The target is cytidine deaminase from Parachela.

Target sequence: MSTALDLALLRVSEPEVRQLLQACQEVKKRAYSVYSNFRVGAALITERDRHIITGCNVENASYGLTVCAERAAICQAVSRGYREFSCIAVTSDVQGVYCTPCGACRQFIAEFSPEGYVLLVQPGLSEDEYLKGKGAQIVAVSSLLPSGFTPADLHLPKHKEQDVTETIQL

Starting binder sequence: SGEFEELAEAIEELFPGDERLHEAVRRIADLGEEGRPEEALEALEEAVEELPPEDEKLVNFMAYFRFQLIAYYFQ

This is the structural model for those sequences.
Amino acid sequence: MSTALDLALLRVSEPEVRQLLQACQEVKKRAYSVYSNFRVGAALITERDRHIITGCNVENASYGLTVCAERAAICQAVSRGYREFSCIAVTSDVQGVYCTPCGACRQFIAEFSPEGYVLLVQPGLSEDEYLKGKGAQIVAVSSLLPSGFTPADLHLPKHKEQDVTETIQL
Amino acid sequence: SGEFEELAEAIEELFPGDERLHEAVRRIADLGEEGRPEEALEALEEAVEELPPEDEKLVNFMAYFRFQLIAYYFQ
Repeated sequence: MSTALDLALLRVSEPEVRQLLQACQEVKKRAYSVYSNFRVGAALITERDRHIITGCNVENASYGLTVCAERAAICQAVSRGYREFSCIAVTSDVQGVYCTPCGACRQFIAEFSPEGYVLLVQPGLSEDEYLKGKGAQIVAVSSLLPSGFTPADLHLPKHKEQDVTETIQL
Repeated sequence: SGEFEELAEAIEELFPGDERLHEAVRRIADLGEEGRPEEALEALEEAVEELPPEDEKLVNFMAYFRFQLIAYYFQ
């Protein structure tokens, strides 16, 4: 039995989560996954300006050079001037289990959103089904790296968006 | 239990009744857990060659297994 997605926890509106669900599944189709045949799509929504930014996995013959979908999306966001996002949705072609980010992606997500959430999405369901919690699951970033390395371990400032984040206090 | 063992258990649960598949995924998982990724990948490719190509759910699961082995040992 599933429960409706807690949109307040994700800090998204219903139209926003519908956009995230659509975007991650669309970008998955563009994955360059010729070595594993495992397609992944990711979509995040920025805190500032509420942009949907996507990424898909880009594999390489040298496997260590592979860029996961989550990292691709975050790199695009940072390149566009956004270092904060309310959640990141991730989908693949696998049904029946929730595919969690790999260790490198968990660390990358935690760098920018250590107290945030990942929305894991199985393929092949309707948006209304996902909103009822069928085939979609919220996972806290902190639970993915309970003893992981963070910016605080280096005594560095946490992520800051440039002038905007210093001007807007919450 | 490790991440590869959990994946093999998920495949056994979701695709019951296929004893050859279950033996194959257990062997792949054992090799993965033992830190023998090249052997695990070889066993995985052998198992994939025997799959009916129209069984997309199983094919996608095996692709995920391959990805996990690659990500864990080669990233």

All structures here are computed models of the binder with its target, and every binding outcome is a prediction from them, not a measurement.

## Mutant 1

The binder mutation R66→E greatly reduced predicted binding relative to the starting design, which remained the running best. From the binder's fourth helix, R66 had rested against the target's loop residue S36 and hydrogen-bonded to its backbone. Glutamate is shorter, oppositely charged and unable to donate a hydrogen bond, so it probably suited this loop poorly. The mutant could not be placed reliably on the target, leaving its contacts unknown.

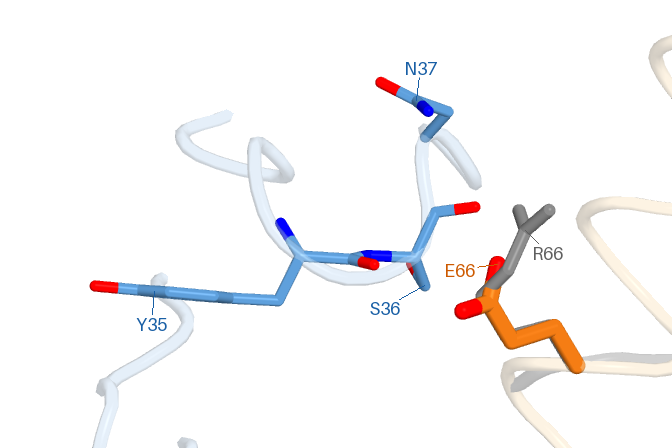
R66→E laid onto the earlier design's pose near target Y35, S36 and N37, with the old side chain gray, the new one orange and target residues blue. The close-ups each come from a single predicted structure, whose polar contacts are dashed; only those that persist from model to model count as bonds in the text.

## Mutant 2

L14→Q/F61→Y/R66→Q/F74→V produced a large predicted loss and was dropped. L14, in the binder's first helix, had lain against target G96. In the fourth helix, F61 had covered target V94 and V97, R66 had engaged S36, and F74 had met Y63 while forming a backbone hydrogen bond with G64. Several nonpolar contacts were thus at risk, but the mutant's position was uncertain and no single mutation could be blamed.

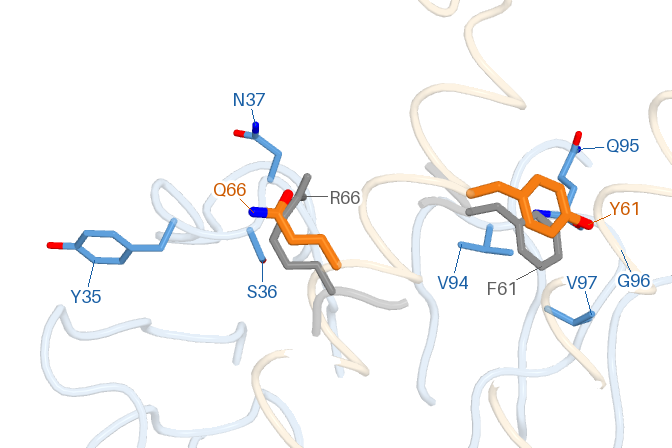
F61→Y and R66→Q with target Y35 to N37 and V94 to V97.

## Mutant 3

With L14→F/N60→K/F67→Y/Q75→R, predicted binding was reduced, so the running best stood. Binder N60 had hydrogen-bonded to the backbone of target D93, F67 had leaned on target S36 and F38, and the terminal Q75 had only grazed the target. The mutations added two positive charges and extra bulk, including a ring where L14 had met target G96. No dependable complex emerged to show which mattered.

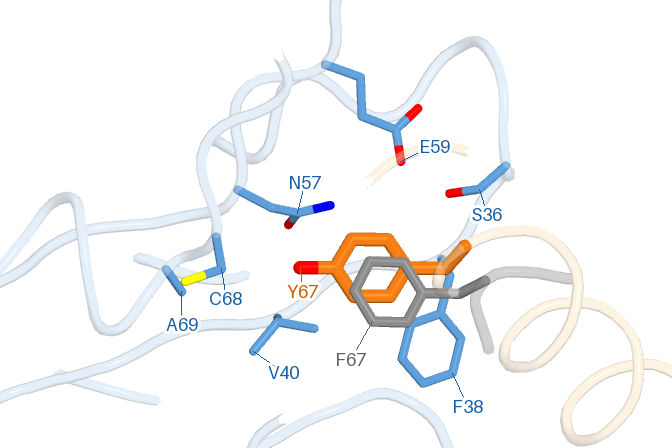
F67→Y with target residues including S36, F38, V40 and E59.

## Mutant 4

K57→I/A63→Y/I70→D/Q75→F was set aside after a large predicted loss. Binder K57 and Q75 had been peripheral, whereas A63 had fitted against target N37 and F38, and I70 against target Y63. A large ring replacing alanine could cause crowding, and aspartate would bring a charge to a formerly hydrophobic contact. Both explanations remained conjecture, since the model found no convincing placement.

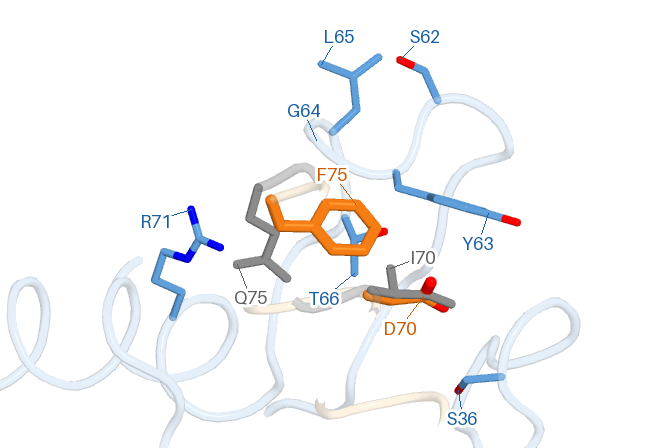
Q75→F and I70→D laid onto the earlier design's pose near target S36, Y63, G64 and T66.

## Mutant 5

On its own, F67→N sharply reduced predicted binding and was not kept. The binder's phenylalanine had offered a broad, flat face to target S36 and F38. Small, polar asparagine cannot cover the same surface. Although its contacts were unresolved, the result suggested that this position needed an aromatic ring or comparable bulk.

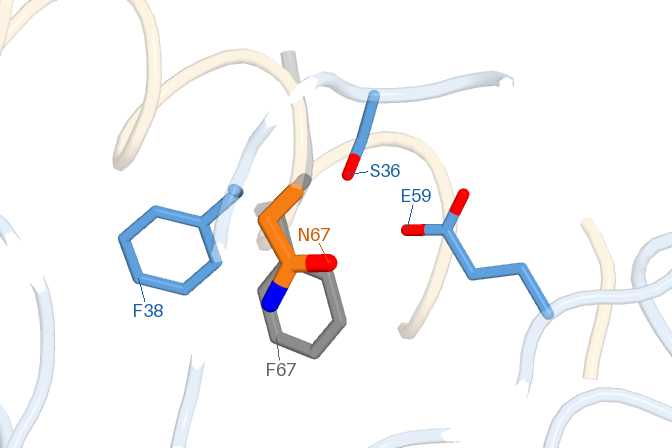
F67→N beside target S36, F38 and E59.

## Mutant 6

F61→L/A63→K/A71→K/Q75→L also brought a large predicted loss, leaving the running best in place. Leucine removed the binder ring that had covered target V94 and V97. Long, charged lysines replaced one alanine lying against target N37 and F38 and another just brushing target C102. Lost coverage or crowding could have been responsible, but the modeled arrangement was too uncertain to tell.

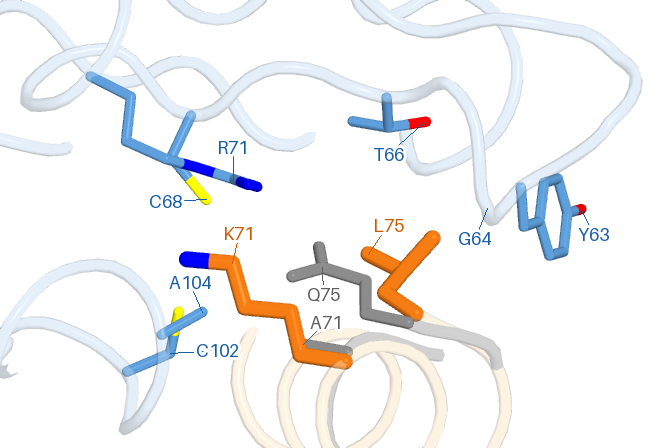
Q75→L and A71→K among target residues including Y63, T66, R71 and C102.

## Mutant 7

For K57→I/A63→I/R66→V/F67→Y, predicted binding was greatly reduced, and the mutant was discarded. Valine could not reproduce the hydrogen bond from binder R66 to target S36, and isoleucine added branched bulk beside target N37 and F38. Both residues also favor helices less than those they replaced. Without a trustworthy complex, these effects could not be separated from the changes at binder positions 57 and 67.

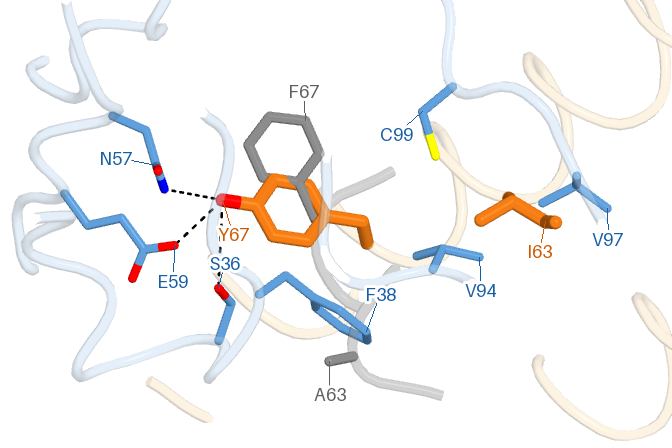
F67→Y and A63→I with target residues including S36, F38, V94 and C99.

## Mutant 8

The single mutation Y64→V caused a large predicted loss and was not carried forward. Binder Y64 had touched target F38 on one loop and V94 and C99 on another. The mutant had no well-defined position, but valine is hydrophobic too, so the missing property was probably the ring's size and reach across both loops.

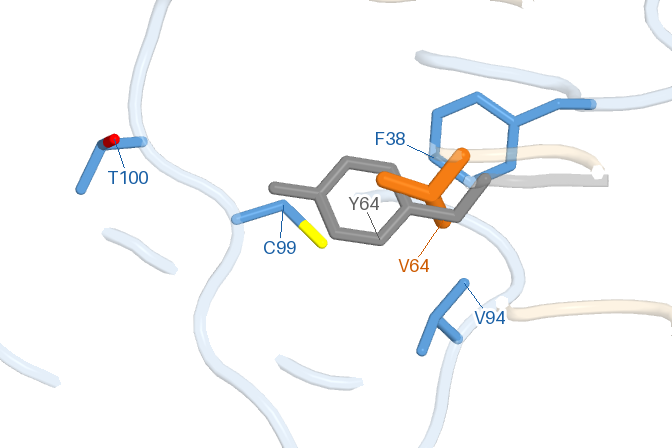
Y64→V with target F38, V94, C99 and T100.

## Mutant 9

F67→Y alone greatly improved predicted binding and became the running best. Tyrosine preserved the ring's contacts with target S36 and F38. Elsewhere, binder F61 gained contact with target Q95, I70 with Y35, and Y73 with Y63. Meanwhile, binder R66 lost its hydrogen bond to target S36, and F74 lost contact with Y63.

The added hydroxyl showed no hydrogen bond of its own, so the contacts did not fully explain the gain; the helix may have settled into a better fit. Mutants 3 and 7 had carried this same mutation, showing how companion changes can hide a favorable one.

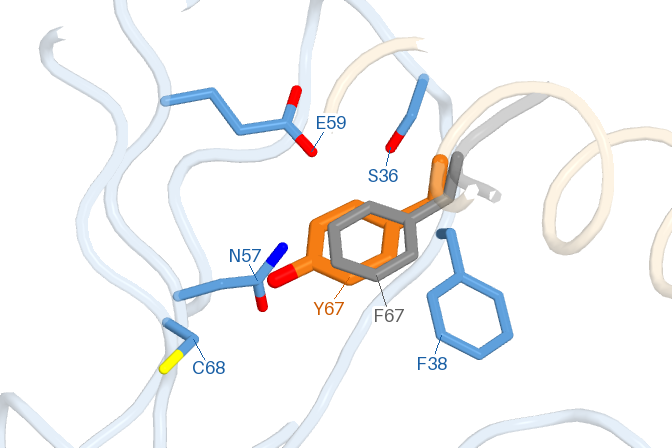
F67→Y near target S36, F38, N57, E59 and C68.

## Mutant 10

Made on the new running best, A10→M/A63→K/Y64→V/I70→V gave a large predicted loss and was dropped. Binder A10 had barely reached target V97, while I70 had spanned target Y35, S36 and Y63. The new contacts could not be established. Y64→V had already been damaging alone, making it a likely contributor, though the lysine near target F38 and the shorter side chain at binder position 70 could also have mattered.

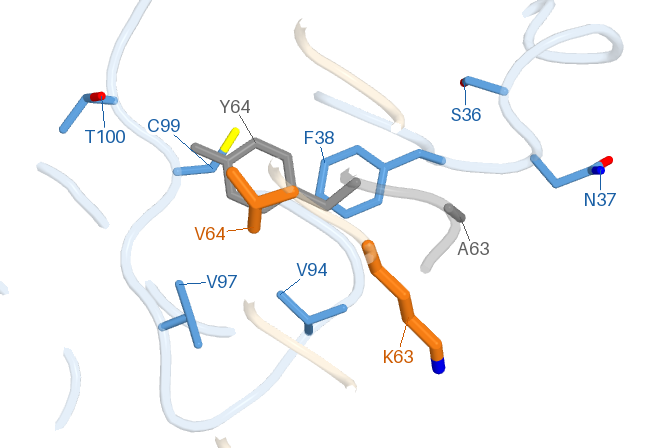
Y64→V and A63→K with target residues including N37, F38, V94 and C99.

## Mutant 11

K57→I/N60→R/Y67→W/I70→V strongly reduced predicted binding, and the running best was retained. Tryptophan kept an aromatic group at the binder position facing target S36 and F38, but may have been too wide. Arginine replaced the compact N60 beside target D93, and valine trimmed I70. A possible attraction between arginine and D93 did not rescue the combination, whose placement remained doubtful.

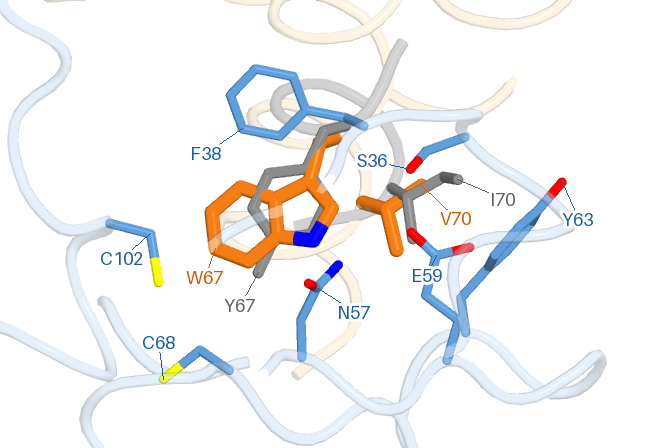
Y67→W and I70→V with target residues including S36, F38, E59 and Y63.

## Mutant 12

A large predicted loss followed F61→N, which was not kept. In the running best, binder F61 had lain across target V94, Q95 and V97. The mutant's contacts were indeterminate, but a short amide would be expected to cover the valines poorly, suggesting that this loop favored a broad hydrophobic partner.

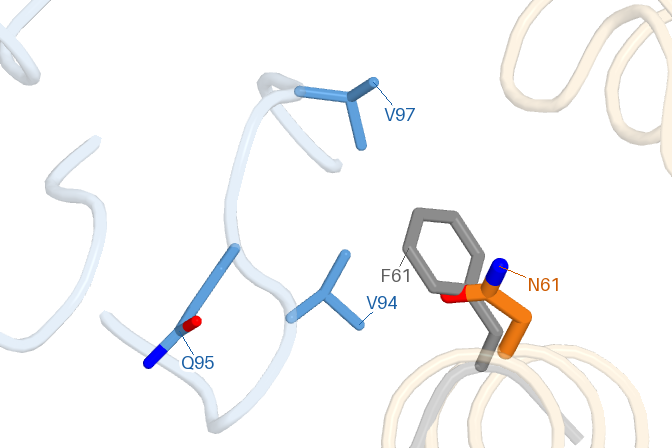
F61→N beside target V94, Q95 and V97.

## Mutant 13

A63→S reduced predicted binding, so the running best kept its alanine. Serine still touched target N37 and F38, but its hydroxyl gained no hydrogen bond. Binder R66 recovered its bond to the target's S36 backbone, while binder Q75 lost one to the G103 backbone. This exchange did not clearly explain the loss; an unpartnered hydroxyl or serine's weaker helix preference may have contributed.

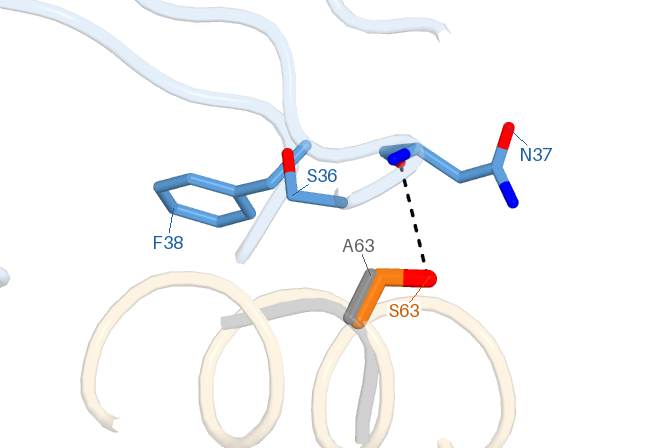
A63→S next to target S36, N37 and F38.

## Mutant 14

With E50→S/F61→Q/Y67→L/I70→F, predicted binding fell steeply, and the mutations were discarded. E50, in the binder's third helix, had made no consistent contact with the target. The other changes removed the rings facing target V94 and F38 and introduced one near target Y63. Losing those rings was a plausible cause, given the single asparagine mutants at both positions, but no reliable model confirmed it.

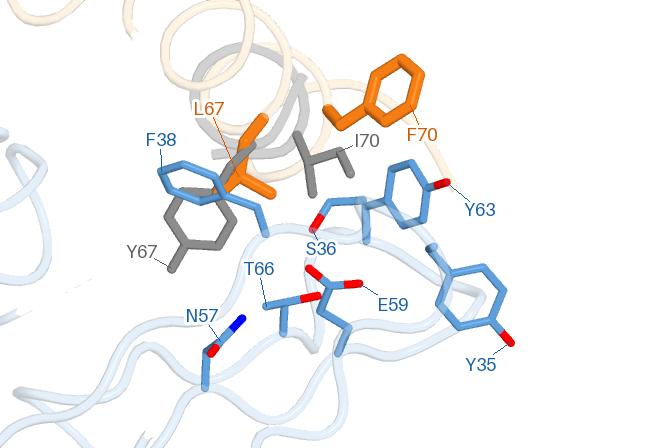
Y67→L and I70→F with target residues including Y35, S36, F38 and Y63.

## Mutant 15

A63→G resulted in a predicted loss and was not adopted. The binder's alanine had nestled against target N37 and F38, whereas glycine only skimmed S36 and F38. Removing the methyl group probably left a gap and loosened the helix. Binder R66 again recovered its hydrogen bond to target S36, which was not enough to compensate.

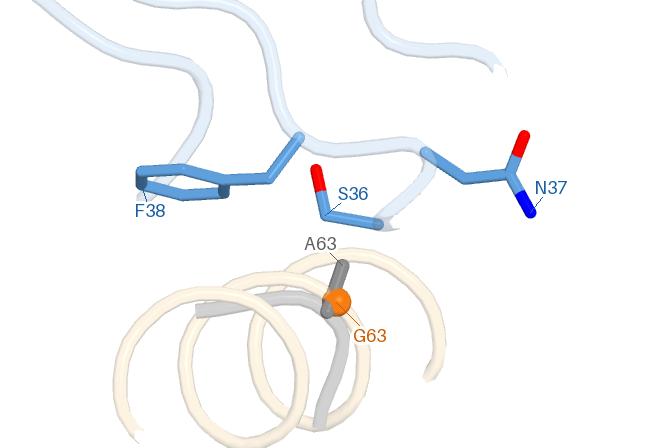
A63→G next to target S36, N37 and F38.

## Mutant 16

R66→M greatly reduced predicted binding, leaving the running best as it was. In that design, binder R66 had touched target S36 without the hydrogen bond, so loss of that bond could not simply explain the result. Methionine is long and flexible but uncharged, and this mutant found no secure placement. Together with R66→E, it suggested that arginine's positively charged, polar tip mattered as well as its length.

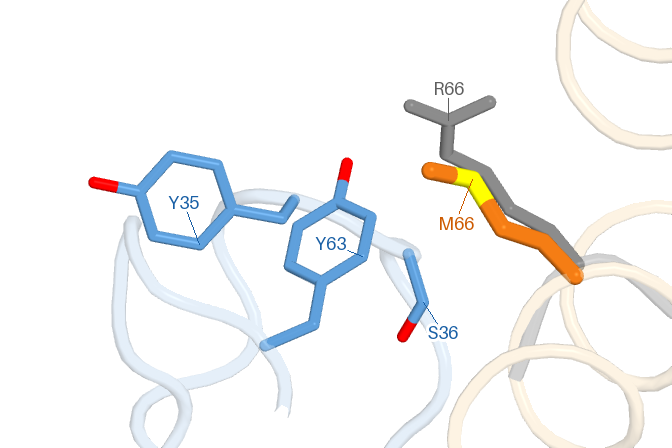
R66→M near target Y35, S36 and Y63.

## Mutant 17

A10→V/L14→N/N60→T/A63→N improved predicted binding and became the running best. Binder V10 made fuller contact with target V97 than alanine had, while N14 gave up leucine's contact with G96. Binder T60 lost the hydrogen bond to target D93 but touched both D93 and V94. Binder N63 stayed against target N37 and F38 and added a hydrogen bond to the N37 backbone, which serine had not managed.

Elsewhere, binder Y64 reached target V97, Y67 reached V40, and R66 regained its bond to S36, while F61 lost contact with Q95. Better coverage of the valines and a partnered amide may have outweighed what was lost, but no one mutation could be credited.

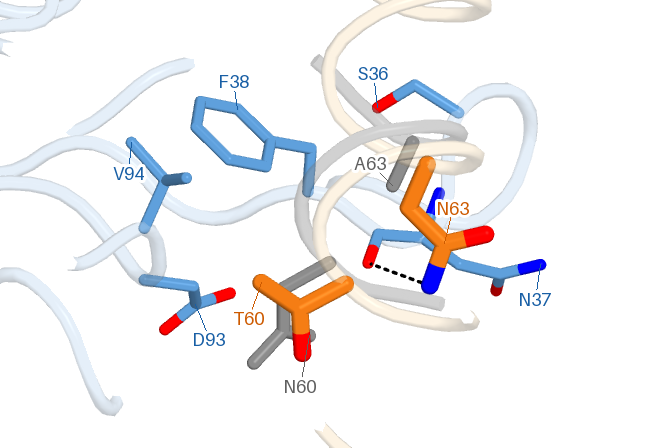
A63→N and N60→T with target S36, N37, F38, D93 and V94.

## Mutant 18

F61→Y left predicted binding essentially unchanged, so the running best kept phenylalanine. Tyrosine maintained the contact with target V94 and added a hydrogen bond to the Q95 backbone, while binder L41 gained contact with target Y63. The new bond may merely have replaced one with water. Set against F61→N, the result suggested that the ring was what counted.

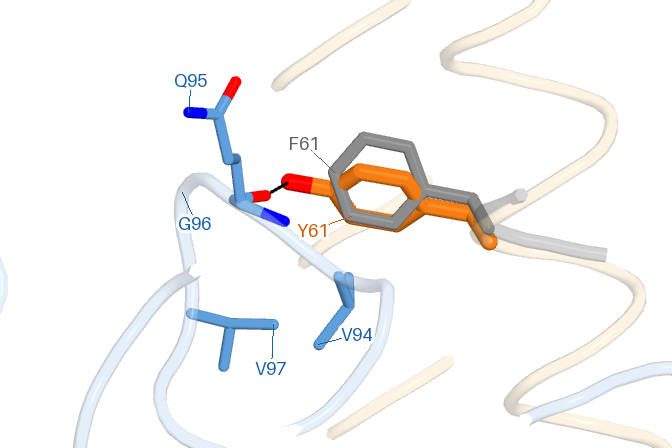
F61→Y beside target V94, Q95, G96 and V97.

## What the predictions favor

The overall best was mutant 17, carrying A10→V/L14→N/N60→T/A63→N/F67→Y. It had a confidently modeled interface and a large predicted gain over the starting design.

Final binder sequence: SGEFEELAEVIEENFPGDERLHEAVRRIADLGEEGRPEEALEALEEAVEELPPEDEKLVTFMNYFRYQLIAYYFQ

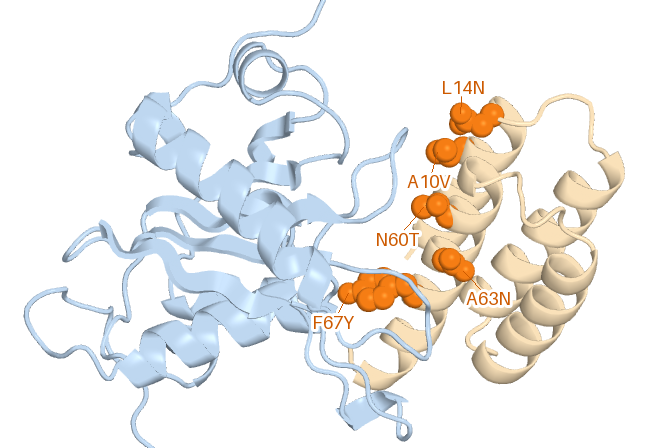
The final complex, with the target pale blue, the binder pale orange and the side chains that differ from the start shown as orange spheres.

The predictions favored a binder whose fourth helix presented aromatic rings to the target's loops. Binder position 61 suited phenylalanine or tyrosine against target V94. Position 64 favored keeping tyrosine, spanning target F38, V94, V97 and C99. At position 67, facing target S36, F38 and V40, tyrosine was much preferred to phenylalanine. Arginine was favored at position 66, beside the target's S36 backbone.

Binder position 63 accommodated alanine or, in the best combination, an asparagine bonded to target N37. That combination also set binder T60 against target D93 and V94, and binder V10 against V97. Around this center, binder I70 met target Y35, S36 and Y63, binder Y73 met Y63, and binder F74 met G64, T66 and C102, while binder E3 formed a salt bridge with target R106. None of these supporting residues was tested alone.

The predictions argued against small replacements for the rings at binder positions 61, 64 and 67, glutamate or methionine at 66, and glycine or serine at 63. Bulky residues at 63 were also suspect, though tried only in combinations. Above all, the models favored keeping the aromatic contacts intact, since an extra hydrogen bond did not by itself ensure a predicted gain.